# Substitutions in a minibinder against a transcription initiation factor IIB family protein

The target is a transcription initiation factor IIB family protein from Halobacteriales, or possibly one domain of it.

Target sequence: MRNAYSVLNRELGLPVPPQQPVAFVPKLASEVDTSAETRHEASQIAERAAETGRSSGRNPAGVAAACLEIAATDTEDEITQEELAAAADVCSATVRSNRDTLKKQLRR

Starting minibinder, 64 residues: MLKEIIRILKESGNRELQQAALDFFYYRYNMGSDEDAIEFLLYRARREGKLEDAIRVLELVFSQ

Predicted complex (target, then binder):
Amino acid sequence: MRNAYSVLNRELGLPVPPQQPVAFVPKLASEVDTSAETRHEASQIAERAAETGRSSGRNPAGVAAACLEIAATDTEDEITQEELAAAADVCSATVRSNRDTLKKQLRR
Amino acid sequence: MLKEIIRILKESGNRELQQAALDFFYYRYNMGSDEDAIEFLLYRARREGKLEDAIRVLELVFSQ
């Protein structure tokens, strides 16, 4: 492995905690080519979901995909649920389920 | 140089700075551009109140 992240991670020896949904937002946003505004909003949604415990026990990549879908709708980015599901390696139904759950949380 | 950056980070004993550096290189690897990674690192750091660590990482990486 030759990328700088892998080298740094190995050499620093920091604990590697379970990945949270927010950690997947940069990767997925880049793969589906979202705007910085969408990426930022999705990160906020993912953090809020983690703070309330709503992402616990769910596939974090699928939760991140749902965050990006919600954010993309708000910022009017042209991104399909199917693209997000493919990037997150989950089915579209998973993204849709997480999106609906997250939308209920955000209305509070 | 990456080896020098690693040395400085280890010698600092500063876990938050080390984590900020890992975050930057994670973003850089996944986003494919320095500009996007810098922007996202600063965005996250501002929200978390860790902007000083993020700026130090960028100084380390880009001021060599």

Every structure and outcome described here reflects how a structure prediction model sees the interface, and none is a laboratory measurement.

## L22I/F40W

The variant L22I/F40W is inferior by the score to the starting design, which remains the reference. Binder Leu22, in helix 2, lies against target Tyr5, Leu8, Asn9, Leu12 and Leu14, while binder Phe40, in helix 3, meets target Pro26, Arg39, His40 and Ser43. The variant cannot be placed reliably on the target. A β-branched isoleucine or a bulkier indole may fit poorly, but their effects cannot be separated.

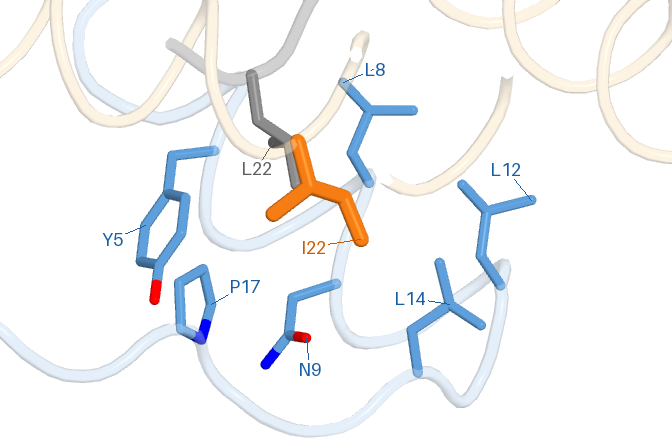
L22I, with the old side chain in gray, the new one in orange, and target Tyr5, Leu8, Asn9, Leu12, Leu14 and Pro17 in blue. These views use one predicted model apiece and draw its polar contacts as dashes; a bond that most other predictions lack is treated as absent in the text.

## R44E

With R44E, the modelled interaction gets weaker, and the reference is unchanged. Arg44, in binder helix 3, touches target Val22 and forms a salt bridge with target Glu47. Glutamate leaves the binding geometry uncertain. Charge repulsion is a likely cause, especially as binder Glu48 already lies near the same target carboxylate.

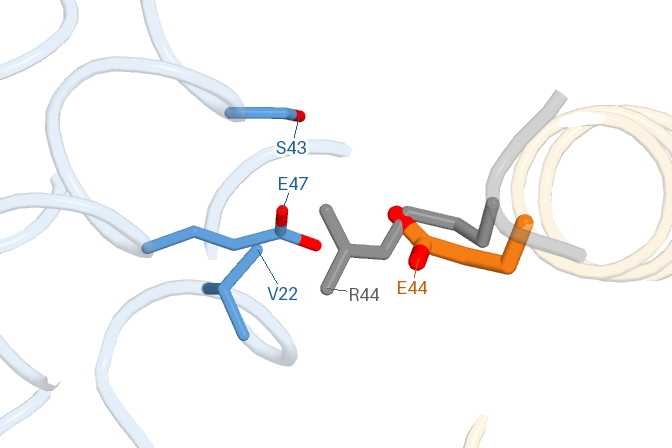
R44E beside target Val22, Ser43 and Glu47.

## Q18Y/E39Q

Combining Q18Y and E39Q gives a variant that is inferior by the score and is set aside. In the reference, Gln18 of binder helix 2 rests on target Leu12 and Leu14, and Glu39 of binder helix 3 pairs with target Arg39 and hydrogen bonds to target His40. No dependable arrangement emerges for the variant. Glutamine cannot preserve the salt bridge, though the larger ring at position 18 could also be responsible.

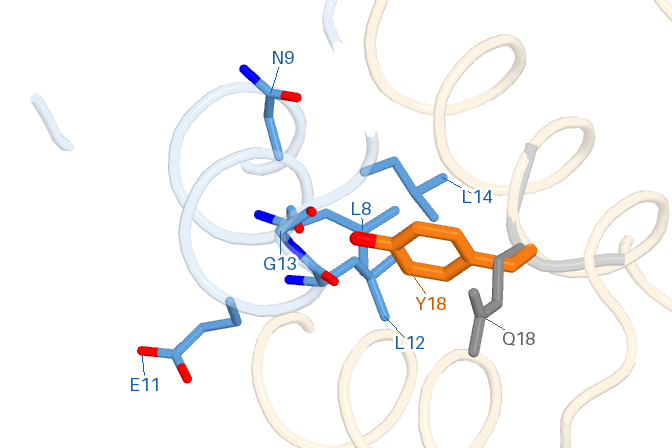
Q18Y, superposed on the reference pose, near target Leu8, Leu12 and Leu14.

## L22M

L22M alone weakens the modelled interaction, so leucine stays. The prediction no longer settles on a placement for the binder. Methionine is also hydrophobic, which suggests that the patch around target Tyr5, Leu8, Leu12 and Leu14 prefers the compact shape of leucine to a longer, more flexible chain.

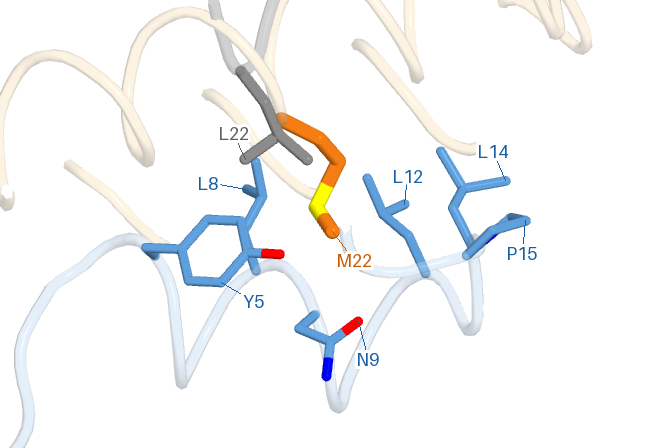
L22M among target Tyr5, Leu8, Asn9, Leu12 and Leu14.

## E4R

The E4R variant is superior by the score and becomes the reference. Position 4, in binder helix 1, has no persistent target contact with either side chain. Elsewhere, binder Met31 gains contact with target Ser30, while binder Asn30 loses its backbone hydrogen bond to that serine. These small shifts do not clearly explain the gain.

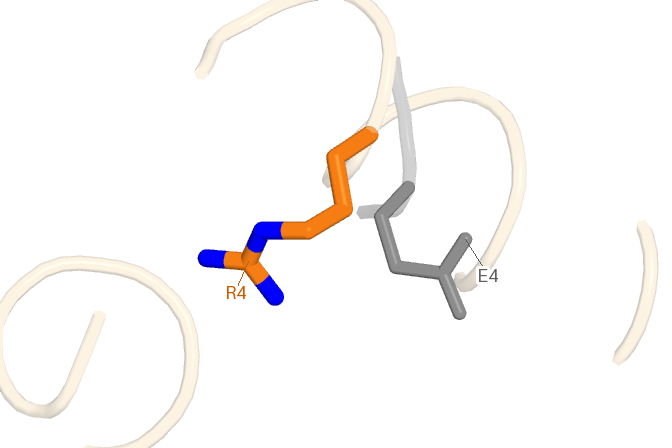
E4R, with no target residue near enough to draw.

## D36E

After the substitution D36E, the modelled interaction gets much weaker, and the E4R reference stands. There, Asp36 of binder helix 3 forms a salt bridge with target Arg39, whereas the variant has no well-defined binding mode. Glutamate keeps the charge and adds only a methylene group, so the reach of the carboxylate probably matters.

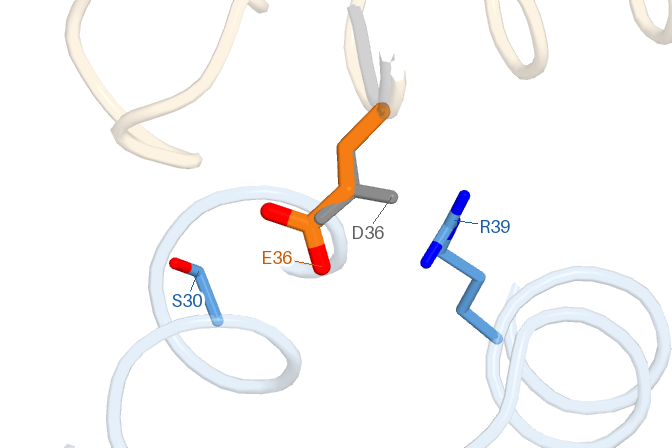
D36E, overlaid on the reference pose, with target Ser30 and Arg39.

## Y43M

Y43M is far inferior by the score and is not kept. Tyr43, in binder helix 3, lies against target His40 and hydrogen bonds to both its backbone and target Gln44. With methionine, the binder's position becomes uncertain. The loss plausibly arises because a thioether replaces neither the flat ring nor the hydroxyl that suit this polar surface.

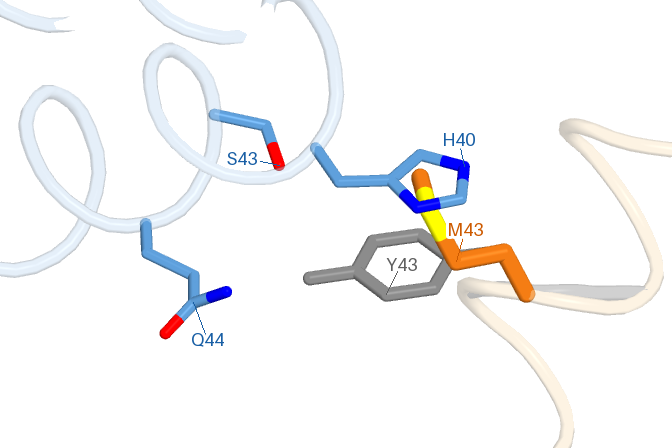
Y43M, laid onto the reference pose, with target His40, Ser43 and Gln44.

## M31L/E39R

The pair M31L/E39R makes the modelled interaction much weaker and is discarded. Met31, in the binder loop after helix 2, contacts target Pro26, Ser30 and Arg39, and binder Glu39 engages target Arg39 and His40. The variant yields no trustworthy complex. Placing an arginine opposite target Arg39 probably turns attraction into repulsion, although the branched leucine may contribute.

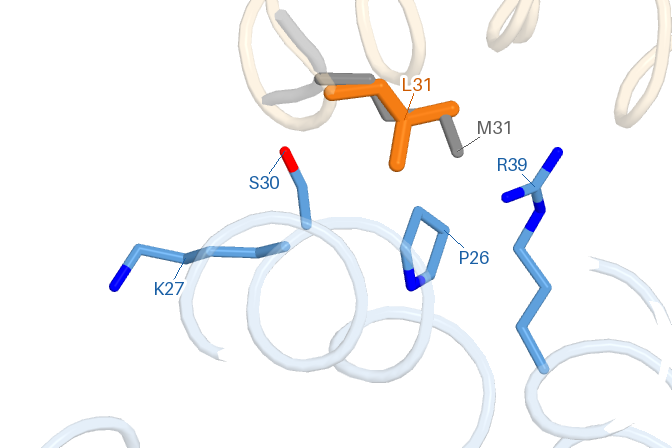
M31L, superposed on the reference pose, with target Pro26, Lys27, Ser30 and Arg39.

## D23N/L41F

With D23N/L41F, the modelled interaction gets much stronger, and both substitutions join E4R in the reference. Neither binder position 23, in helix 2, nor 41, in helix 3, touches the target consistently before or after. Binder Asp36 and Arg44 now also pack against their salt-bridge partners, target Arg39 and Glu47. An indirect effect on how the helices sit is possible, but neither substitution can be credited alone.

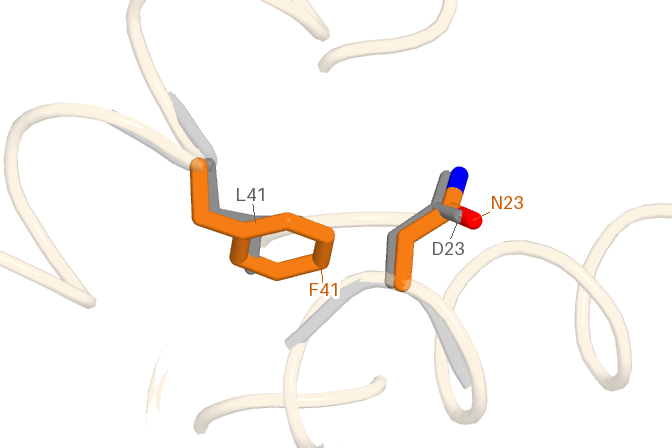
D23N/L41F, with no target residue within drawing range.

## L22S/R44K

By the score, L22S/R44K is far inferior, leaving the reference as it is. Binder Ser22 hydrogen bonds to target Asn9 but gives up the hydrophobic packing of leucine. Binder Lys44 only grazes target Gln20 and Glu47, without the salt bridge that arginine makes.

The changes spread. Binder Lys10 gains contact with target Leu12, and binder Arg15 hydrogen bonds to the backbone of target Leu12 and Gly13, while binder Gln19, Gly32 and Arg47 lose contacts with target Leu14, Ser30 and Gln44, respectively. The new interactions apparently cannot offset the losses, and either substitution may contribute.

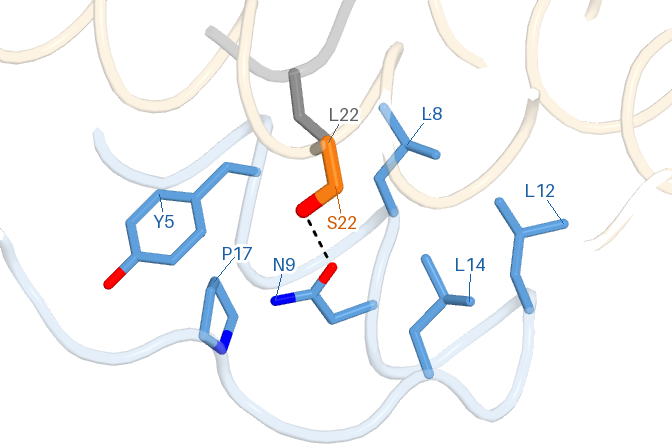
L22S facing target Tyr5, Leu8, Asn9, Leu12 and Leu14.

## Y29E

Y29E is superior by the score and is carried into the reference. Tyr29, late in binder helix 2, simply touches target Asn3. Glu29 keeps that contact and adds a hydrogen bond, although binder Arg44 loses its packing against target Glu47 while retaining the salt bridge. A carboxylate is a good hydrogen-bond acceptor and may suit this polar spot at the start of a target helix better than a ring does.

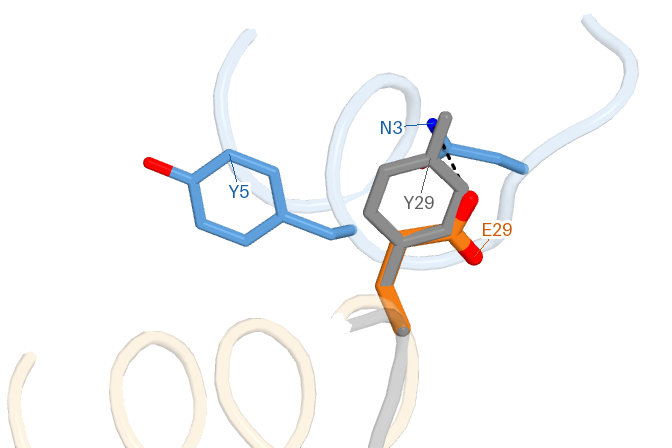
Y29E next to target Asn3 and Tyr5.

## Y27M

On introducing Y27M, the modelled interaction gets much weaker, and tyrosine is retained. Tyr27, in binder helix 2, rests on target Pro26, whereas Met27 makes no lasting target contact. Binder Gln18 picks up a contact with target Leu14, evidently without compensating. Aromatic rings often pack favorably against proline, which may explain why so small a contact matters.

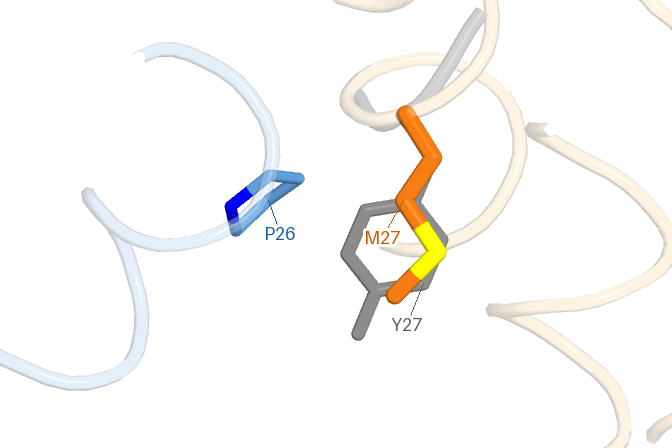
Y27M beside target Pro26.

## L22M/F25Q

The variant L22M/F25Q is far inferior by the score and is dropped. In the reference, Phe25 of binder helix 2 covers target Ala4, Tyr5 and Leu8, continuing the surface buried by binder Leu22. The variant's docking is unresolved. Methionine was already unfavorable alone in the starting design, and a polar amide in place of the ring probably adds to the cost, though this is not isolated.

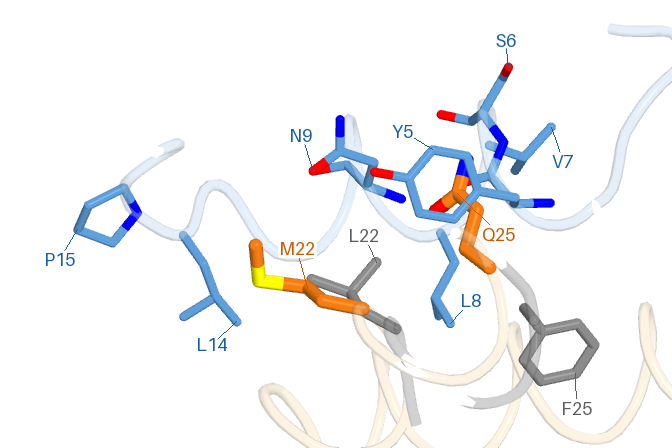
L22M/F25Q, overlaid on the reference pose, near target Tyr5, Val7, Leu8, Asn9 and Leu14.

## E29D/N30S

E29D/N30S leaves the modelled interaction essentially unchanged, and the reference is kept. Binder Asp29 trades the contacts with target Asn3 for packing against target Arg2 and hydrogen bonds to the backbone of target Ala4 and Tyr5. Binder Ser30 touches target Lys27 as asparagine does, and binder Gln19 loses contact with target Leu14. Either acid at position 29 seems able to find hydrogen-bond donors here.

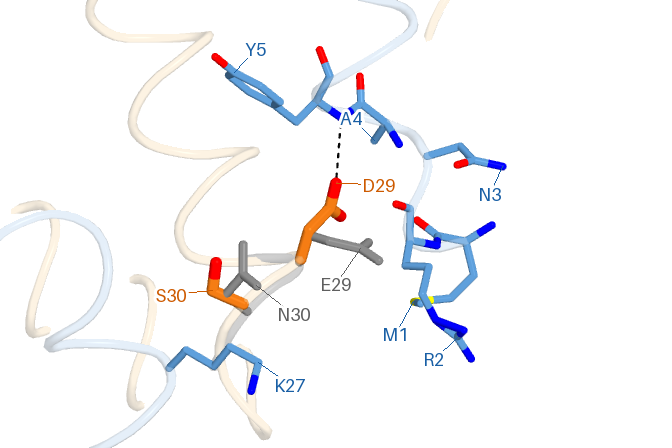
E29D/N30S with target Arg2, Asn3, Ala4, Tyr5 and Lys27.

## Q18M/R44E

With Q18M/R44E, the modelled interaction gets much weaker, and neither substitution is adopted. In the reference, binder Gln18 touches target Leu12 and binder Arg44 pairs with target Glu47. The variant cannot be positioned with confidence. The charge reversal, unfavorable on its own earlier, is a likely contributor, while the effect of Met18 is unknown.

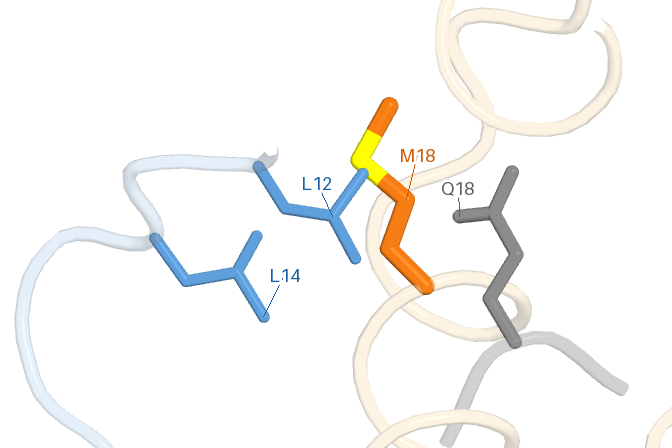
Q18M near target Leu12 and Leu14.

## N14D

N14D is about level with the reference by the score and is not carried forward. Position 14 lies in the loop between binder helices 1 and 2, and neither side chain engages the target steadily, consistent with the neutral result.

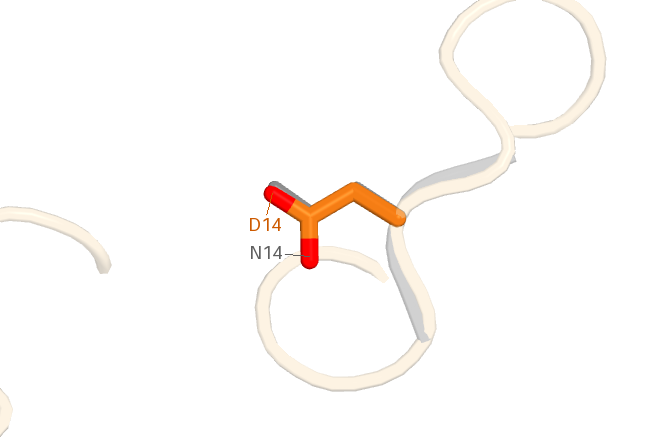
N14D, with no target residue close enough to show.

## The final design and what the target favors

The best design is E4R/D23N/Y29E/L41F, which is far superior to the start by the score and has a confidently predicted interface.

Final sequence: MLKRIIRILKESGNRELQQAALNFFYYRENMGSDEDAIEFFLYRARREGKLEDAIRVLELVFSQ

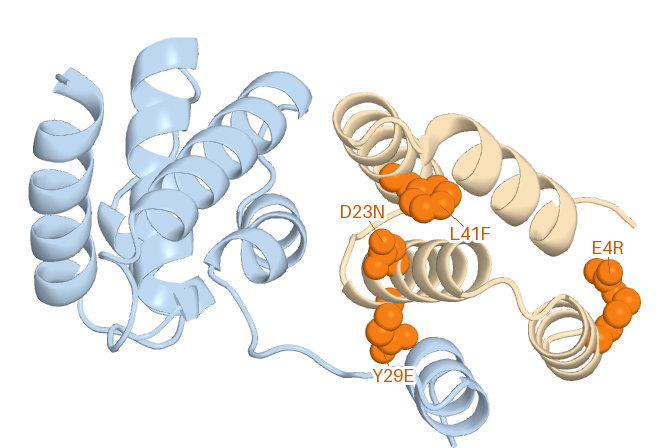
The final complex, with the target in pale blue, the binder in pale orange and the side chains that differ from the start as orange spheres.

The predictions favor close hydrophobic cover of target Ala4, Tyr5, Val7, Leu8, Leu12 and Leu14. Binder Leu22 and Phe25 provide much of it, and every variant replacing Leu22 fares worse, though only methionine is tested alone. Binder Leu2, Ile6, Leu9 and Tyr26 extend this surface, and binder Lys10 pairs with target Glu11, but these positions are untested. At the edge near target Asn3, an acidic hydrogen-bond acceptor is preferred at binder position 29. Target Pro26 favors tyrosine over methionine at binder position 27, with binder Met31 and Phe40 also packed against it.

Along binder helix 3, the predictions favor complementary charges of suitable reach: Asp36 and Glu39 opposite target Arg39, and Arg44 and Arg47 opposite target Glu47. Between them, binder Tyr43 offers a ring and hydrogen bonds to target His40 and Gln44. Changes to avoid are reversing these charges, lengthening binder Asp36, and exchanging binder Leu22, Tyr27 or Tyr43 for flexible methionine. The largest gain in predicted binding comes from a pair of positions without steady target contact, so such sites merit exploration while the central contacts are preserved.